# Substitutions in a nanobody against a PadR regulator

The target is a transcription regulator PadR N-terminal domain-containing protein from Bacillota.

Target sequence: MAKEHNFFKMEMLILLILKQGNCYGYELAGILKKQTEGIIDIKMGTLYPILYKLADDHCITGMEVREGRRTKIIYKLEPKGEALLVTLQKRYTVWVQAIDMIMKGA

Starting nanobody, numbered sequentially rather than by an antibody scheme: EVQLVESGGRLVRTGGSLRLSCAASGSVSSIEFIGWFRQAPGKEREVVALIWFEGGKTWHADFVKGRFTISRDNAKNTVYLQMNSLKPEDTAVYYCAALLRGTDDFYWGQGTQVTVSS

Co-folded model of the target and the binder:
């Protein structure tokens, strides 16, 4: 597969979903798919490395919820993650505005 | 349901090496990935490394890069953690855990103690 577009990062979408509320990893993938009407369907092999990187950078927190022998991990957006999101959204906006300039000249 | 059994934890000297094993049984075909996690006294459990069962992709936390390597023996459904250049800070109970495909369910082993002495 070709590399994703430079004008957005999957981290931005993940942080946007977490800004809406805490959620589990697979649940997050489902919300992302639902809100984009199936267009963005992130795979677990892509999602979990990003979640653990964001947690390692202290942008999000994973909290364990125990149900017998099973554990689920609910993710929460942290202030450092909110700051990263602002940066990512600014970058995205610049790219979209640049593309709109071209489309508008038609 | 998946069962995980860790083994191989013991006392080692600073600079030493150790290999941990995680044997998976039960509904192994349902596993998305297995990870190694650790918990030192008074600290939260933290991810060390992950290995995906399909394709064999791996991921390592920054604090262990170059020292620890996760791997898998496909024939035995066993996941390993090779730990080199051990430091006292690596002292912890090490757990393996499996995430089941299509779920948010992690299944945990009982843990194995690694102690690194000065």
């Amino acid at each position: 597969m070709a590399k994703e577009h430079n004008f957005f990062k999957m981290e931005m979408l993940i942080l946007l979903i977490l800004k809406q509320g805490n959620c589990y990893g697979y649940e997050l993938a489902g919300i992302l798919k639902k809100q984009t009407e199936g267009i963005i369907d992130i795979k677990m092999g892509t999602l979990y490395p990003i979640l653990y990187k964001l947690a390692d950078d202290h942008c999000i927190t994973g909290m364990e919820v125990r149900e017998g022998r099973r554990t689920k991990i609910i993710y929460k957006l942290e202030p450092k993650g909110e700051a990263l999101l602002v940066t990512l959204q600014k970058r995205y906006t610049v790219w979209v505005q640049a593309i709109d300039m071209i489309m508008k000249g038609a | 349901e998946v069962q995980l059994v860790e083994s191989g934890g013991r006392l080692v000297r600073t600079g030493g090496s150790l290999r941990l094993s995680c044997a998976a049984s039960g509904s192994v075909s349902s596993i998305e990935f297995i990870g190694w996690f650790r918990q030192a006294p008074g600290k939260e459990r933290e991810v060390v490394a992950l290995i995906w069962f399909e394709g064999g992709k791996t991921w390592h936390a920054d604090f262990v890069k170059g020292r620890f390597t996760i791997s898998r023996d496909n024939a035995k459904n066993t996941v390993y953690l090779q730990m080199n250049s051990l430091k006292p800070e690596d002292t912890a109970v090490y757990y393996c855990a499996a995430l089941l495909r299509g779920t948010d369910d992690f299944y945990w082993g009982q843990g194995t103690q690694v102690t690194v002495s000065s």

All structures and binding effects described here are computed predictions, not measurements made in a lab.

## Step 1: D105W

In the binder's CDR3 loop, D105 rests against the target's R70 and forms salt bridges with R70 and K72. Does D105W reduce binding to the target?

No, it is predicted to increase it, and W105 is carried forward. The salt bridges go, but the tryptophan lies across the target's E67, R70, T71 and K72, and the binder's Y107 gains a hydrogen bond to R70. Farther away, the binder's W59 loses contact with the target's Y52, and its D62 no longer sits near the like-charged target residue D56. Arginine, lysine and glutamate have nonpolar stems, and covering them with a broad ring is probably worth more here than pairing charges.

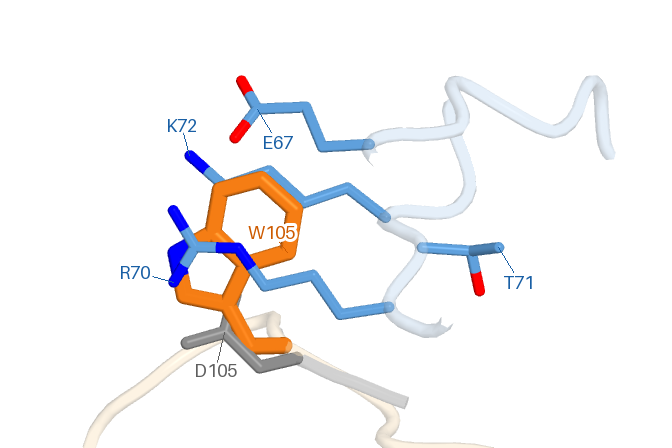
D105W, with the old side chain in gray, the new one in orange and target residues E67, R70, T71 and K72 in blue. In every panel, a dashed line is a polar contact in that particular model; only those that persist from model to model count as bonds in the text.

## Step 2: Y107R

Also in CDR3, Y107 leans on the target's R70 and hydrogen-bonds to it. Is Y107R likely to make the binder stickier toward the target?

No, the prediction is a less sticky binder, so Y107 stays. The arginine gives up R70 and settles against the target's R69. Lost contact and neighboring positive charges may both contribute.

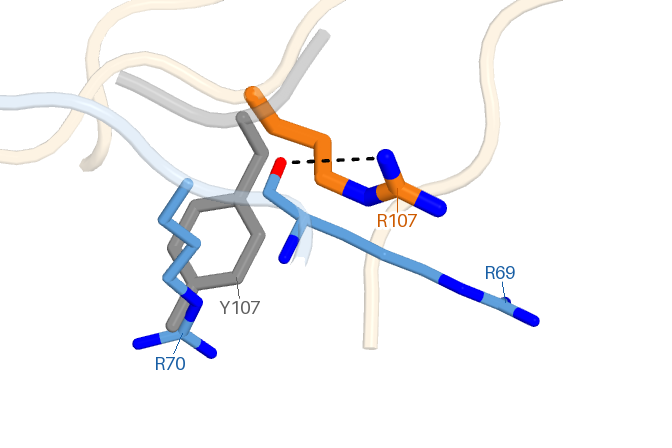
Y107R beside target residues R69 and R70.

## Step 3: F33Y

The binder's F33, in CDR1, sits against the target's Y48. What would you expect F33Y, which adds only a hydroxyl, to do to the strength of binding?

It is predicted to weaken it greatly, and F33 stays. The tyrosine still touches Y48 and even reaches the target's Y52 with a hydrogen bond, while the binder's E32 loses the target's M44. These contacts do not readily explain so large a drop, though a polar group may be costly to bury here.

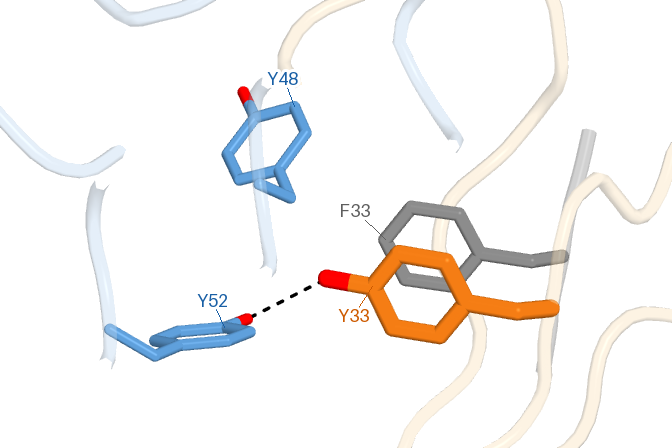
F33Y with target residues Y48 and Y52.

## Step 4: E32L/F33W

In CDR1, E32 touches the target's M44 and F33 touches its Y48. Does E32L/F33W, which removes a charge and enlarges a ring, favor or disfavor binding?

It strongly disfavors predicted binding, and neither substitution is kept. The variant cannot be placed reliably on the target, so there are no new contacts to interpret. Tryptophan may be too bulky, but its effect cannot be separated from the leucine's.

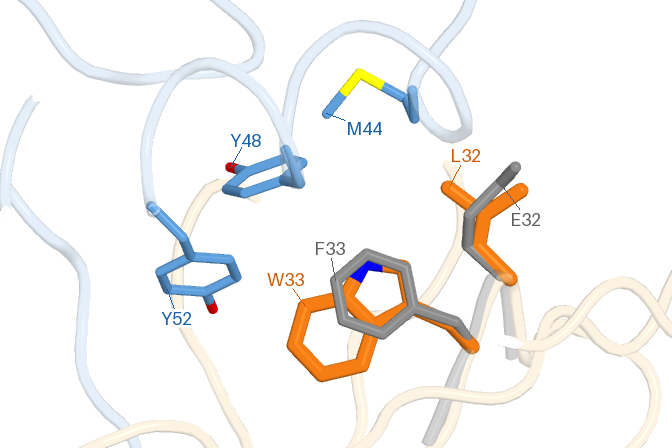
E32L/F33W laid onto the earlier design's pose, with target residues M44, Y48 and Y52.

## Step 5: W52M

The binder's W52, in CDR2, covers M44, G45 and P49 on a helical part of the target. Does W52M reduce binding?

No, computed binding increases, and M52 joins the best design so far. The methionine touches only G45, and the binder's K57 loses its hydrogen bond to that residue's backbone. However, the binder's L50 now reaches P49 and its L99 reaches M44. A slimmer, more flexible side chain may let the surrounding residues settle closer.

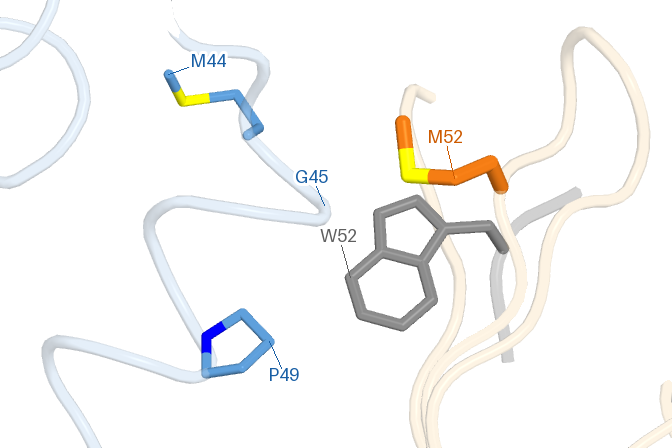
W52M with target residues M44, G45 and P49.

## Step 6: Y107R alongside M52

With M52 in place, the binder's Y107 still lies against the target's R70 and hydrogen-bonds to it. Is Y107R likely to make this binder stickier?

No, predicted binding is about the same, and the substitution is not adopted. As in step 2, the arginine sits against the target's positively charged R69. Its contacts do not explain why the outcomes differ, but it helps in neither design.

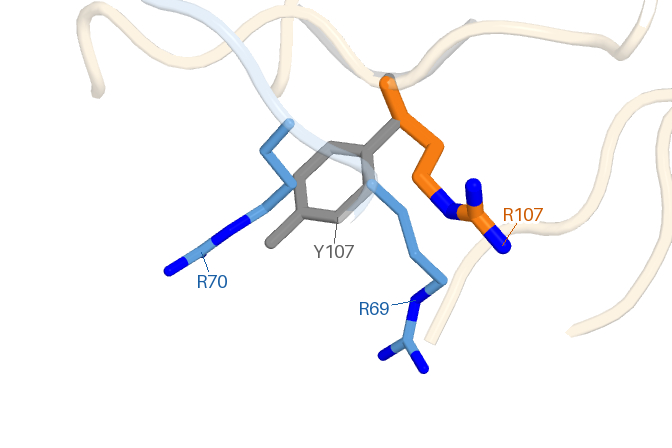
Y107R shown with the target's R69 and R70.

## Step 7: F106V

In CDR3, F106 presses its ring against the target's Y48, while its backbone hydrogen-bonds to that of the target's T71. What, if anything, should F106V do to binding strength?

It weakens binding in the prediction, so F106 remains. Valine preserves the backbone bond but does not reach Y48. The binder's L99 also loses the target's M44, although its Q110 picks up the target's R69. The missing ring contact is the likely cost.

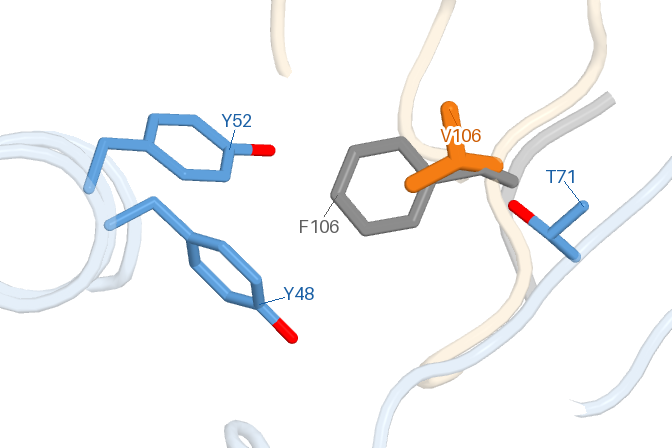
F106V with target residues Y48, Y52 and T71.

## Step 8: F106L

Leucine is longer than valine and closer in size to the binder's F106, whose ring meets the target's Y48. Does F106L favor or disfavor binding?

It disfavors modelled binding and is set aside. Again the backbone bond to the target's T71 survives and the Y48 contact does not. The binder also loses L99's contact with M44 and R45's salt bridge to E64 on the target. Being hydrophobic seems insufficient here without the reach and flat face of a ring.

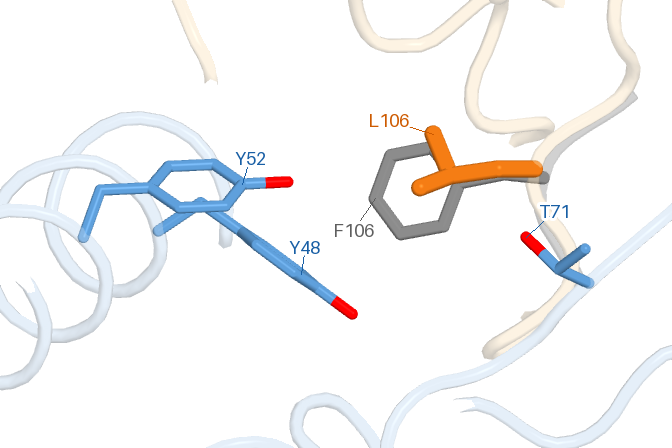
F106L with target residues Y48, Y52 and T71.

## Step 9: W105D

The binder's W105 spans the target's E67, R70, T71 and K72. Does W105D, which restores the original aspartate now that M52 is present, reduce binding?

Yes, predicted binding falls, and W105 stays. The salt bridges to R70 and K72 return, and the binder's F106 gains packing against the target's T71 and I73. But the binder's W108 loses its packing on T71 and its backbone bond to the target's R69, and L99 parts from the target's M44. As in step 1, broad coverage appears to suit this patch better than charge pairing.

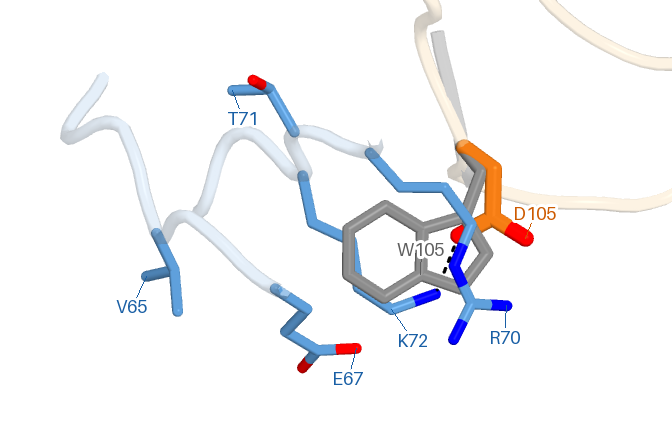
W105D with target residues V65, E67, R70, T71 and K72.

## Step 10: K57E/Y107L

The binder's K57, in CDR2, now has no stable contact with the target, while Y107 keeps its packing and hydrogen bond with the target's R70. Is K57E/Y107L likely to make the binder stickier?

Yes, it is predicted to be stickier, and both substitutions enter the best design so far. L107 rests against the target's R69 instead of R70, and E57 finds no lasting partner. Leucine may cover R69 without the like charge that arginine brings, or a more negative binder may suit a site rich in basic residues. Because the substitutions come together, neither can be given the credit.

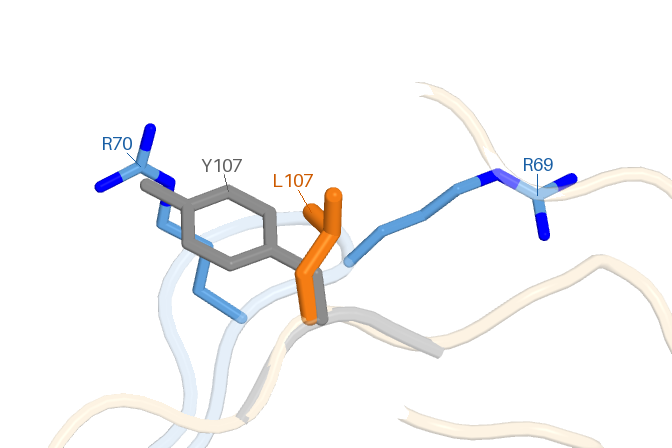
Y107L with target residues R69 and R70.

## Step 11: W59M

In CDR2, W59 lies against the target's P49. What would you expect W59M to do to the strength of binding?

The computed result is weaker binding, so W59 is retained. Methionine still touches P49, and the contacts offer no clear explanation. Aromatic rings often stack well on proline, which a flexible chain may not reproduce.

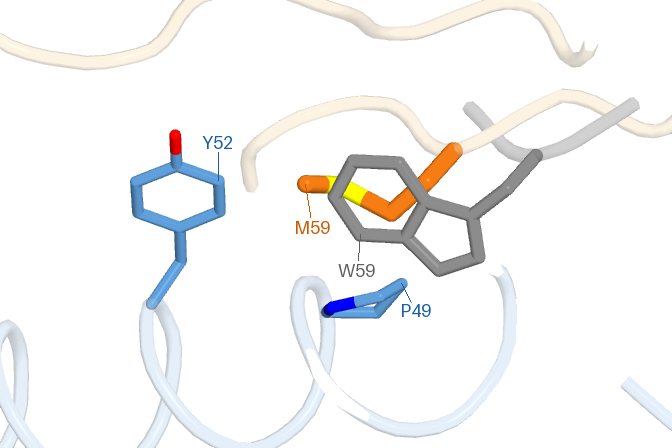
W59M with target residues P49 and Y52.

## Step 12: D104L

The binder's D104, in CDR3, nestles among the target's Y24, Y26 and K72 and hydrogen-bonds to the backbone of G25, Y26 and E27. Does the similarly shaped but nonpolar side chain of D104L favor or disfavor binding?

It heavily disfavors predicted binding, and D104 stays. No dependable binding arrangement emerges for the variant. The target's G25 to E27 begin a helix, where exposed backbone NH groups typically welcome a negative charge. Leucine cannot accept their hydrogen bonds, so the binder probably loses an anchor.

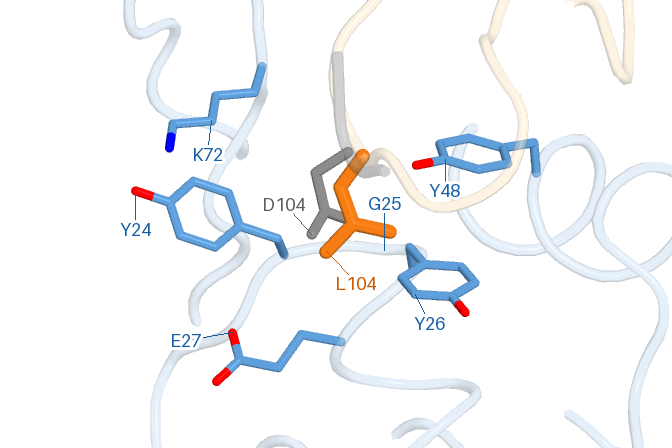
D104L laid onto the earlier design's pose, with target residues Y24, G25, Y26, E27, Y48 and K72.

## Step 13: D104E

D104E keeps the carboxylate that the binder offers to the target's G25 to E27 backbone, but moves it one carbon farther out. Does it reduce binding?

Yes, modelled binding drops, though less than with leucine, and D104 is kept. Glutamate touches the target's Y24 and forms a salt bridge with its K72, but loses the backbone hydrogen bonds and the Y26 contact. The site seems to select for length as well as charge.

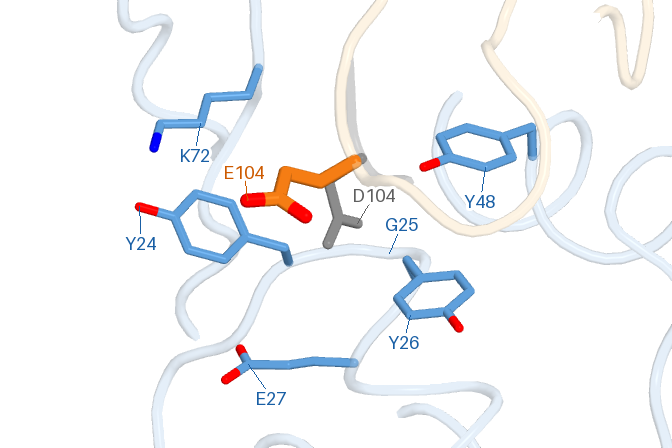
D104E with target residues Y24, G25, Y26, E27, Y48 and K72.

## Step 14: T103H

Next door in CDR3, T103 only grazes the target's Y26. Is T103H likely to make the binder stickier?

No, it is expected to be less sticky, and T103 remains. Histidine also just brushes Y26, although the binder's E32 and G102 gain hydrogen bonds to that tyrosine and L99 moves against it. These added contacts do not account for the decline.

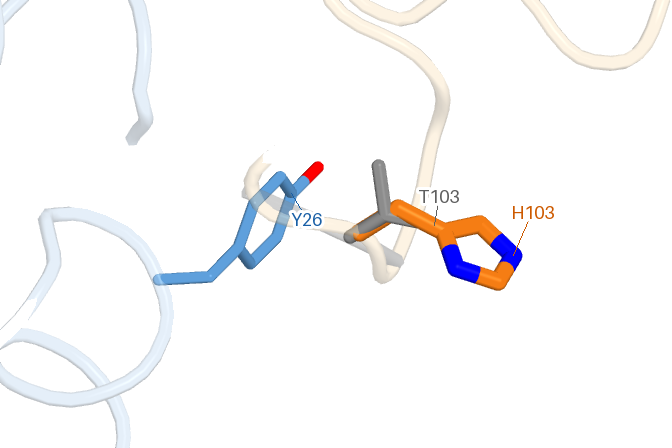
T103H beside target residue Y26.

## Step 15: F33V

In the best design so far, CDR1's F33 touches both M44 and Y48 of the target. What might F33V do to binding strength?

It is predicted to weaken it, so F33 stays. Valine holds on to M44 but loses Y48, and new contacts from the binder's W108 to the target's R69 and R70 evidently do not compensate. Taken with step 3, this suggests the position needs a ring's reach without a polar tip.

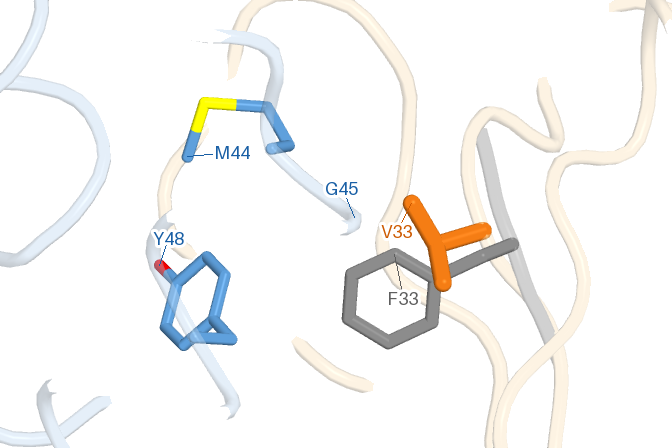
F33V with target residues M44, G45 and Y48.

## Step 16: F106N

The binder's F106 still meets the target's Y48 through its ring and T71 through its backbone. Does F106N, which puts a small polar amide there, favor or disfavor binding?

It sharply disfavors computed binding and is not kept. The variant has no trustworthy placement on the target. Valine and leucine at least keep this position nonpolar, whereas asparagine gives up both the ring and its hydrophobic character, which may explain the larger loss.

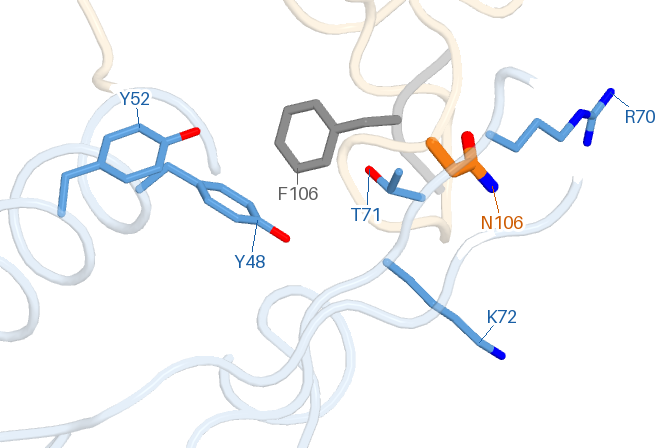
F106N laid onto the earlier design's pose, with target residues Y48, Y52, R70, T71 and K72.

## The resulting design

The best design overall carries W52M/K57E/D105W/Y107L. It is predicted to bind far better than the starting nanobody, and its interface is modelled with confidence.

Final sequence: EVQLVESGGRLVRTGGSLRLSCAASGSVSSIEFIGWFRQAPGKEREVVALIMFEGGETWHADFVKGRFTISRDNAKNTVYLQMNSLKPEDTAVYYCAALLRGTDWFLWGQGTQVTVSS

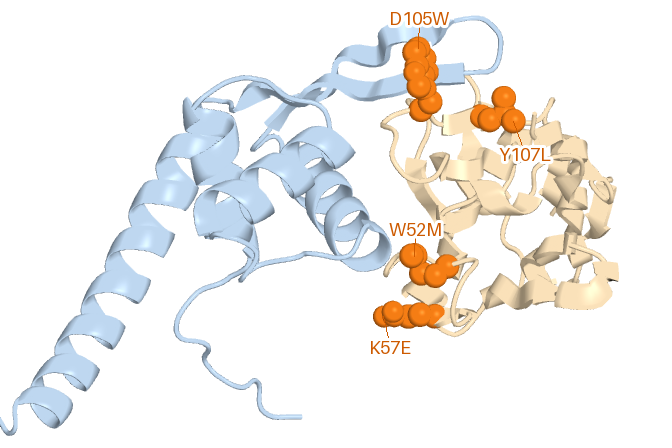
The whole final complex, with the target in pale blue, the binder in pale orange and the side chains that differ from the start as orange spheres.

## What this target wants from a binder

The predictions favor an interface built around CDR3. Binder position 104 wants aspartate, whose short side chain hydrogen-bonds to the target's backbone from G25 to E27. Position 105 prefers a broad tryptophan over the target's E67, R70, T71 and K72, even at the price of salt bridges. Phenylalanines at binder positions 106 and 33 both meet the target's Y48, while the backbones of F106 and W108 pair with the target's T71 and R69.

Along the target's helical face from M44 to Y52, the predictions favor mostly nonpolar packing, with methionine preferred to tryptophan at binder position 52 and the reverse at 59. The binder's F37, V47, L50 and L99 fill out that surface, though no step tests them. Glutamate at 57 and leucine at 107 are supported only as a pair.

The predictions argue against lengthening D104 or making it nonpolar, removing the ring at 33, 59, 105 or 106, and especially introducing a polar group at 33 or 106. Histidine at 103 is also disfavored, and arginine at 107, beside the target's R69, is neutral at best.